# Nanobody design against a molluscan DUF985 domain-containing protein

Target, a DUF985 domain-containing protein from Mollusca: MSAEDREVFKKILNLEPHPEGNLFAIKWIGDRKVNFVEKTQHDGPRNVGSSINTLLTTPDFISWHRVLSDEIYFWHSGGVMKVHFIGKDGRHEFQILGDVLKNNAAQYQVVIPHDVWYAAEVIEGEHVLFSAVVMPGFEFKDWIAGDRGAMIAEFPQHRDLITRLTKNSV

Starting nanobody (both chains numbered sequentially): QVQLVESGGGLVRTGGSLRLSCAASGSISRIFNTKWYRQAPGLQREWIATIFYFGYVKYASSVEGRFTGSRENEETVYLYLNNLEPEDTAVYYCEVYVQKGNRRYWGQGTQVTVSS

All structures and binding effects described here are computed predictions, not experimental measurements.

## CDR1 and its neighbouring loops

The first step was R30K/Y56G. Binder R30 lay against target I29 and D31 and hydrogen-bonded to the I29 backbone, while binder Y56 rested on target P19 and F140. Modelled with the target, the variant appeared to be a much weaker binder than the starting design. It could not be placed reliably and was dropped. Glycine leaves nothing to cover the two target rings, but the lysine may also have contributed.

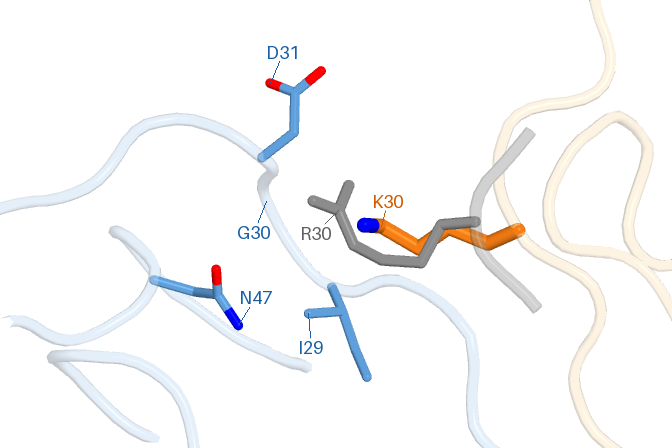
R30K near target I29, G30, D31 and N47, with the old side chain in gray, the new one in orange and target residues in blue. The close-ups each come from a single predicted structure, whose polar contacts are dashed; the text follows the consensus of the predictions, so the two can differ.

Next came F32L/R104Q. Binder F32 spanned target I26, K27, W28 and I29, and binder R104 hydrogen-bonded to target N14. After these mutations, the binder was predicted to hold on about as tightly as the starting design, which was retained. L32 reached only the two isoleucines, and Q104 made no lasting contact. A smaller hydrophobic residue at 32 seemed adequate here, and the bond to N14 dispensable.

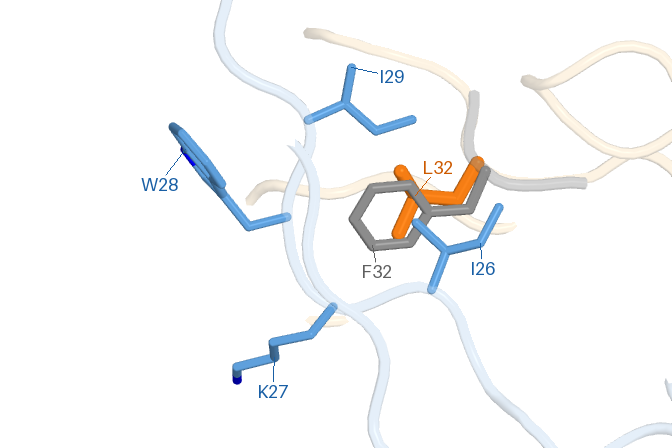
F32L beside target I26, K27, W28 and I29.

Y56M/Y97R replaced the binder tyrosine on target P19 and F140, along with a CDR3 tyrosine that only grazed target N14 and I26. Edited this way, the nanobody was expected to bind more strongly, and it became the best design so far. M56 kept the old contacts and added target F24, while R97 settled against target N14. Elsewhere, binder R104 lost its hydrogen bond, and binder R30 traded its backbone bond for one to target N47, coming close to the like-charged target K33. Flexible methionine may fit between the target rings better than tyrosine, although neither mutation was tested alone.

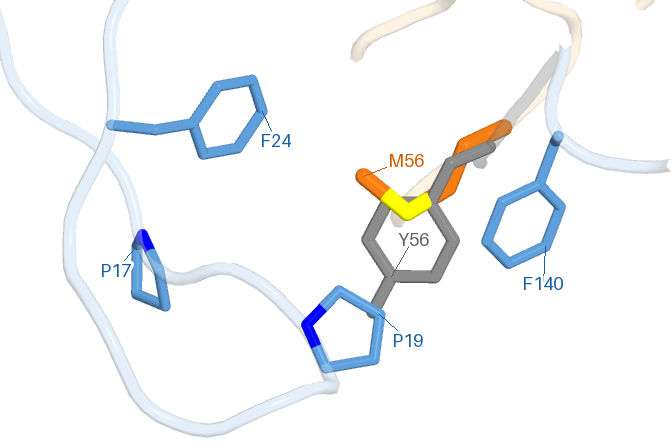
Y56M among target P17, P19, F24 and F140.

## CDR2 and CDR3 along the target strands

The following step was Y53Q/Q99L. Binder Y53 now touched target I26 and I29 and hydrogen-bonded to target S50. Binder Q99 lay against target W28 and hydrogen-bonded to the I29 backbone. This variant was predicted to be a far weaker hit than the best design so far, and no dependable complex emerged. Losing either the aromatic ring or the glutamine's backbone bond could have been responsible.

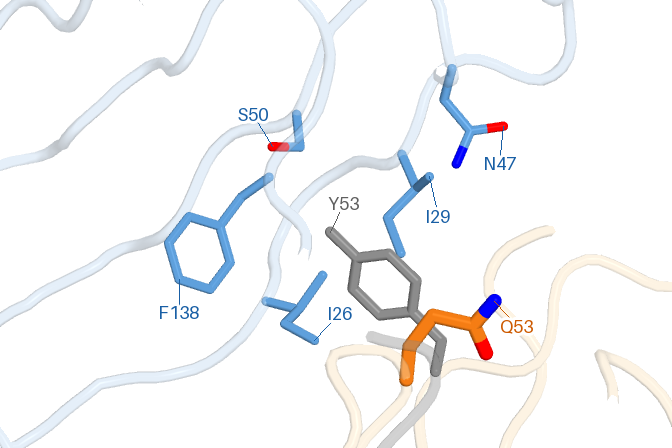
Y53Q near target I26, I29, N47, S50 and F138.

F52L/R97G changed binder F52, which rested on target E16 and F24, and binder R97, which touched target N14. Predicted binding trailed that of the best design so far by a wide margin, and the model found no convincing placement. Leucine offers less surface to target F24, while glycine removes a side chain and may loosen CDR3. The two effects could not be separated.

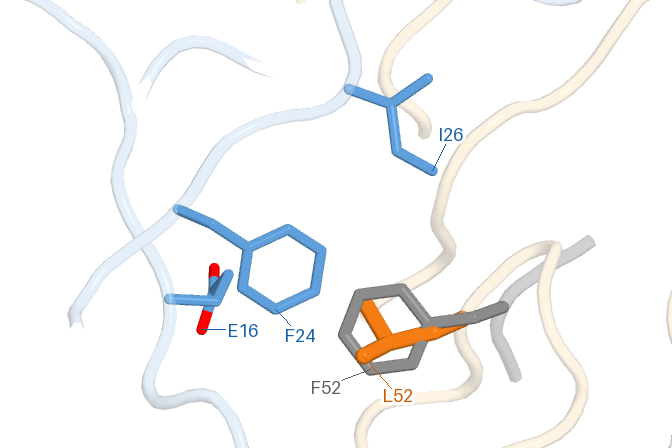
F52L beside target E16, F24 and I26.

## The patches around target I29 and F140

R30I was tried alone. The arginine touched target I29 and D31, hydrogen-bonded to N47 and sat near K33. The variant was expected to show stronger binding, and it became the best design so far, carrying R30I/Y56M/Y97R. I30 kept the contacts with target I29 and D31 without placing a positive charge near K33. Binder Y53 left target I26 and S50 and hydrogen-bonded to N47, while binder F54 exchanged target F24 for S50 and I52. A better hydrophobic match to I29 and relief of charge repulsion are both plausible reasons.

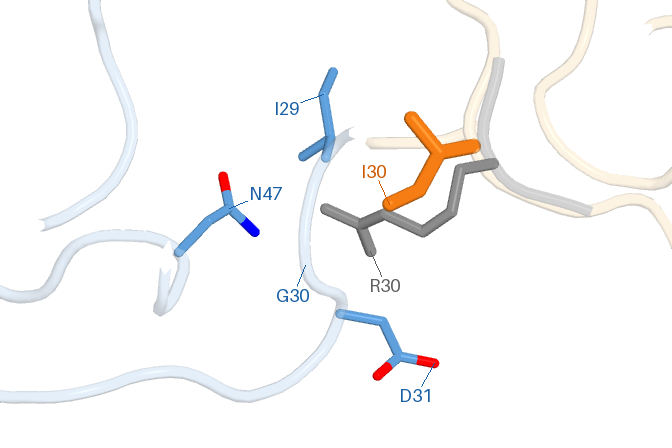
R30I near target I29, G30, D31 and N47.

Y53F removed the hydroxyl from binder Y53, which contacted target I29 and N47 and hydrogen-bonded to the latter. In the modelled complex, the variant seemed no different as a binder, so tyrosine stayed. F53 touched the same residues without the hydrogen bond, suggesting that the ring mattered more than its hydroxyl.

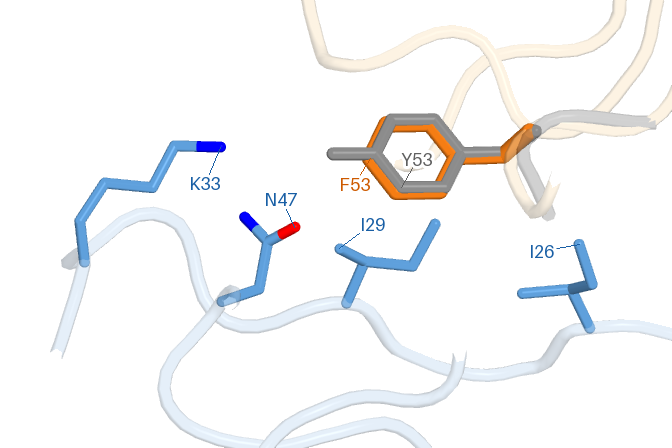
Y53F among target I26, I29, K33 and N47.

I30V/F54V shortened two side chains. Binder I30 touched target I29 and D31. Binder F54 reached target I26, I29, S50, I52 and F138, and its backbone hydrogen-bonded to that of F140. After the change, the binder was predicted to hold on more loosely than the best design so far. V30 touched only I29, and V54 kept only F138 and the backbone bond. Reduced packing probably explains the decline, with either site possibly contributing.

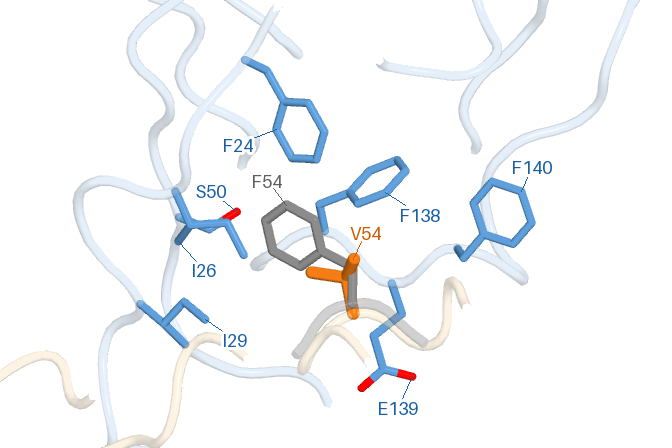
F54V near target F24, I26, I29, S50, F138, E139 and F140.

M56D/Q99L altered binder M56, which lay among target P19, F24 and F140, and binder Q99, which touched target W28 and bonded to the I29 backbone. With these mutations, the nanobody was expected to bind much less strongly than the best design so far. It had no reliable pose. Aspartate is chemically ill suited to a nonpolar patch, but Q99L had now appeared in two large predicted losses and was an equally plausible cause.

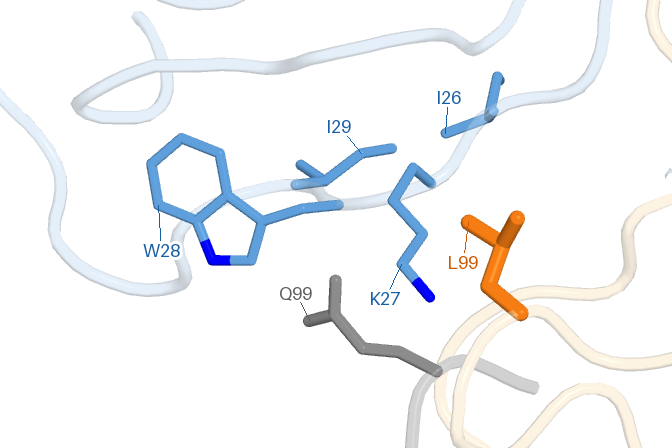
Q99L beside target I26, K27, W28 and I29.

F32L/F54S replaced two binder rings: F32, along target I26 through I29, and F54, between target I26, I29, S50, I52 and F138, with its backbone bonded to F140. The result was a far weaker predicted hit than the best design so far. L32 retained only target I26, and S54 lay against P19 and F140 without the backbone bond. Since F32L had been tolerated in an earlier pairing, suspicion fell mainly on the small, polar serine, though it was not isolated.

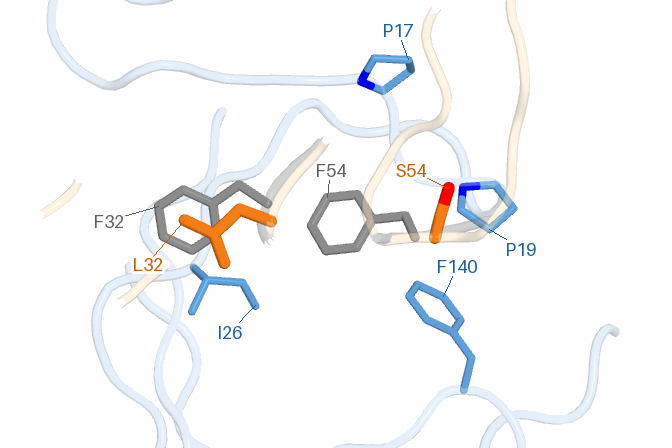
F54S and F32L with target P17, P19, I26 and F140, the old binder laid onto the new pose.

## The strand faces at target W28 and E16

Q99L was then made alone, replacing the binder glutamine that rested on target W28 and hydrogen-bonded to the I29 backbone. Predicted binding fell far behind that of the best design so far, and the binder could not be docked with confidence. Leucine could in principle lie against tryptophan, but its side chain cannot hydrogen-bond, so the glutamine amide probably anchored CDR3. This mutation could by itself account for both earlier losses that included it, leaving Y53Q and M56D unresolved.

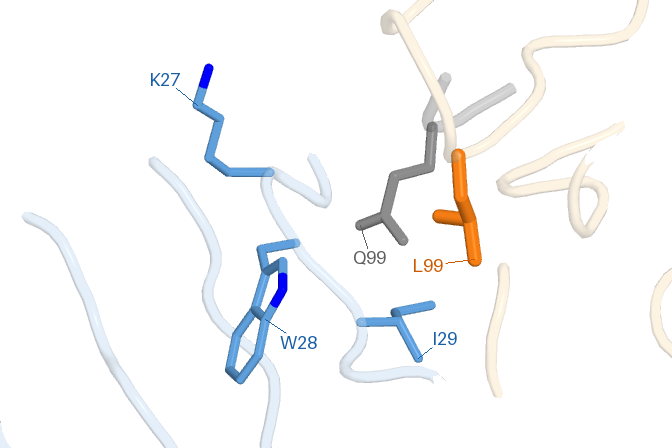
Q99L near target K27, W28 and I29, with the variant laid onto the earlier design's pose.

In F52W/K58R, the original binder F52 touched target E16 and F24, while binder K58 lay against target P17 and hydrogen-bonded to its backbone. The variant was expected to show stronger binding and became the best design so far, adding both mutations to R30I/Y56M/Y97R. W52 extended to target I26 while keeping the old contacts. R58 stayed on P17 and replaced the backbone bond with a salt bridge to target E16. The broader ring and the charge pairing may each have helped.

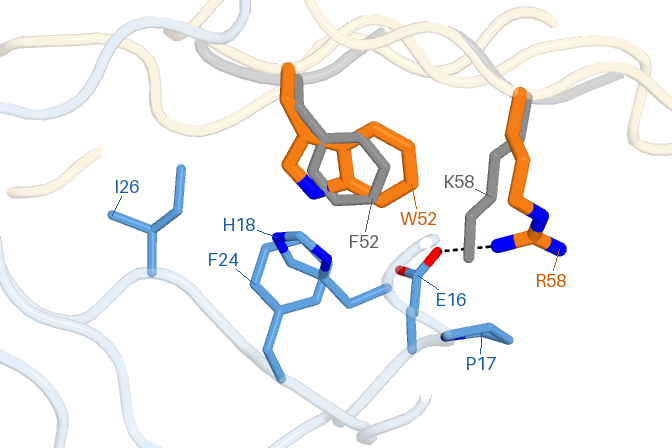
F52W and K58R beside target E16, P17, H18, F24 and I26.

F32Q/R58Y changed binder F32, spanning target I26 through I29, and binder R58, which touched target P17 and paired with E16. Modelled in the complex, this appeared to be a much weaker binder than the best design so far. Q32 touched only I26, and Y58 contacted P17 and bonded to its backbone but lost the salt bridge. Binder Y53, F54 and M56 also shed contacts. A new salt bridge from binder R71 to target E139 apparently could not offset the lost hydrophobic cover and E16 pairing.

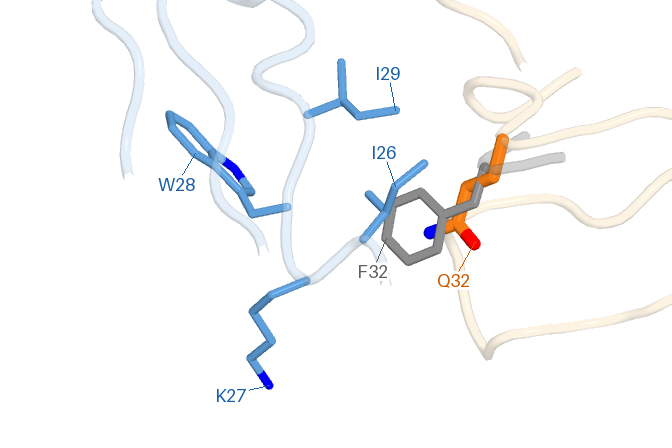
F32Q beside target I26, K27, W28 and I29.

## Binder positions 30 and 53 beside target I29

I30A/Y53P altered two binder residues that shared target I29, with I30 also touching D31 and Y53 contacting and hydrogen-bonding to N47. Afterwards, the binder was predicted to hold on far more loosely than the best design so far. No trustworthy arrangement was found. Both replacements offer less cover for I29, and proline may also have distorted CDR2.

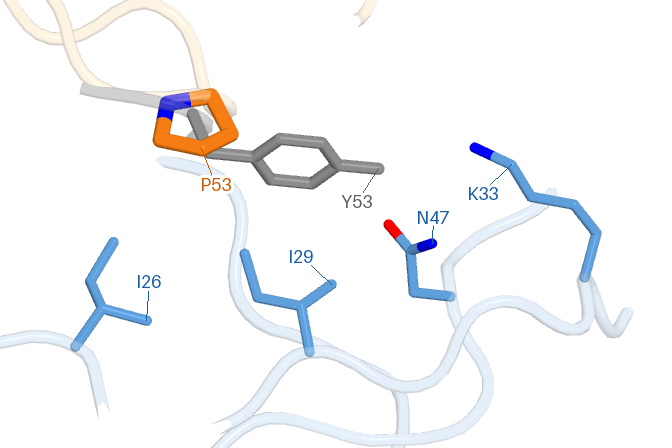
Y53P near target I26, I29, K33 and N47, with the variant laid onto the earlier design's pose.

I30P changed only the binder isoleucine lying against target I29 and D31. So edited, the nanobody was expected to bind less strongly than the best design so far. P30 kept I29 but lost D31. Binder Y53 moved from target N47 towards I26, hydrogen-bonding to S50 and the F138 backbone. Proline's shorter reach or constrained backbone may have been responsible.

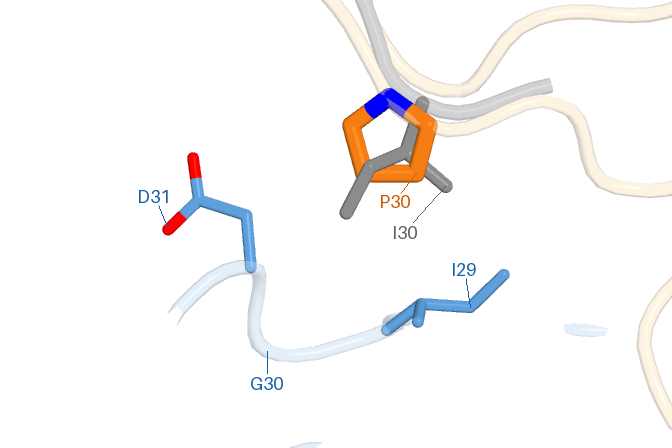
I30P beside target I29, G30 and D31.

Y53V/G55F replaced binder Y53, on target I29 and hydrogen-bonded to N47, and binder G55, which just brushed target F140. The variant was a weaker predicted hit than the best design so far. V53 retained only I29, F55 merely skimmed target E139 and F140, and a salt bridge between binder framework E74 and target K33 disappeared. The new ring seemingly added little to compensate for the one removed, though replacing glycine could also have strained the loop.

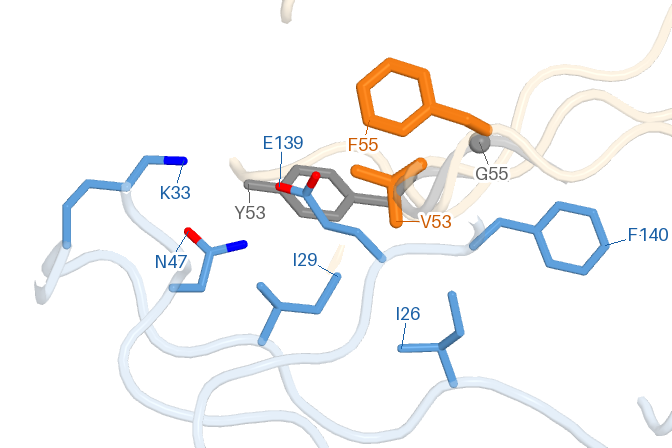
Y53V and G55F with target I26, I29, K33, N47, E139 and F140.

I30R restored the starting residue in place of the binder isoleucine on target I29 and D31. Predicted binding trailed that of the best design so far, agreeing with the earlier comparison. R30 touched the same target residues, so its own contacts did not explain the difference. Binder Y53 again left target N47, this time for I26 and the F138 backbone, suggesting that position 30 influenced how CDR2 sat.

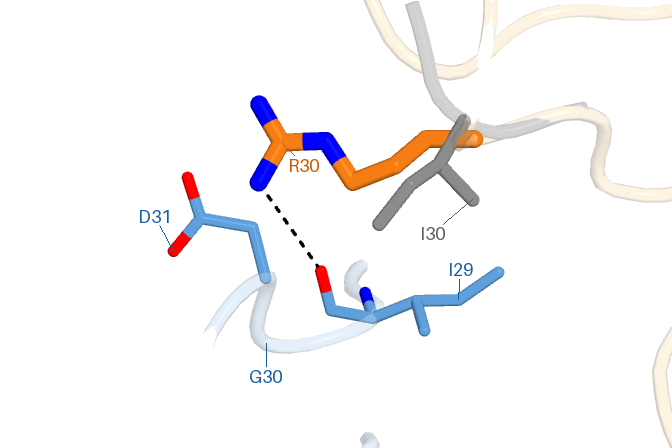
I30R beside target I29, G30 and D31.

I30N put a small polar amide in place of the same binder isoleucine, next to target I29 and D31. This variant was expected to show far weaker binding than the best design so far, and it had no credible pose. Asparagine presumably lacked the nonpolar surface that isoleucine, and to some degree proline or arginine's long stem, could offer I29.

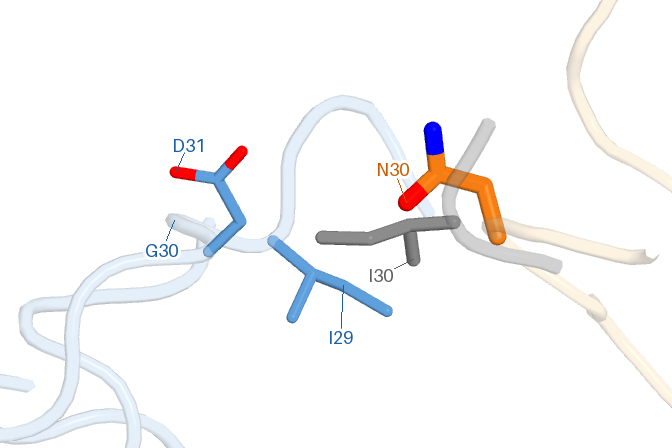
I30N beside target I29, G30 and D31.

## What the predictions favor

The best design overall carried R30I/F52W/Y56M/K58R/Y97R. It was predicted to bind far better than the starting nanobody, with moderate confidence in the modelled interface.

Final sequence: QVQLVESGGGLVRTGGSLRLSCAASGSISIIFNTKWYRQAPGLQREWIATIWYFGMVRYASSVEGRFTGSRENEETVYLYLNNLEPEDTAVYYCEVRVQKGNRRYWGQGTQVTVSS

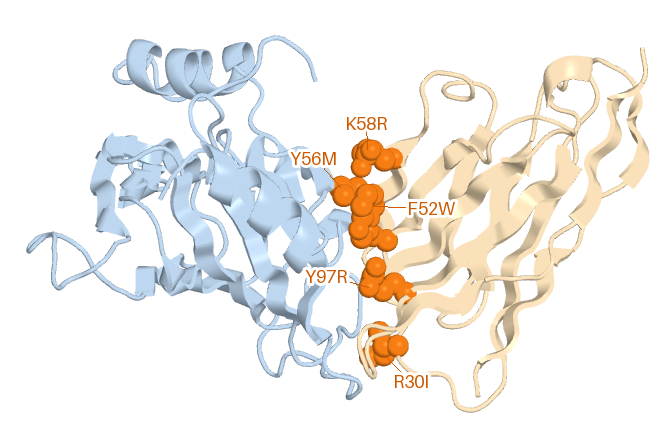
The final complex, with the target in pale blue, the binder in pale orange and side chains differing from the start as orange spheres.

Along target I26 through I29, the predictions favored hydrophobic cover with a polar anchor. The clearest evidence was for glutamine at binder position 99, bonded to the I29 backbone, and isoleucine at 30. Binder position 53 accepted either tyrosine or phenylalanine. Phenylalanine remained at 32, where leucine was tolerated in one pairing.

Around target P19, F24, I26, F138 and F140, the favored binder residues were large and nonpolar: W52, F54 and M56, with the F54 backbone bonded to F140. Complementary charges bordered these patches, with binder K35 and R58 pairing with target E16, and binder E74 with target K33. Support for positions 52, 54, 56, 58 and 97 came only from paired mutations, and K35 and E74 were never varied.

The predictions argued most directly against leucine at binder position 99 and against asparagine, proline or arginine at 30. More tentatively, they disfavored small or polar replacements for the CDR2 aromatics, F32 and M56.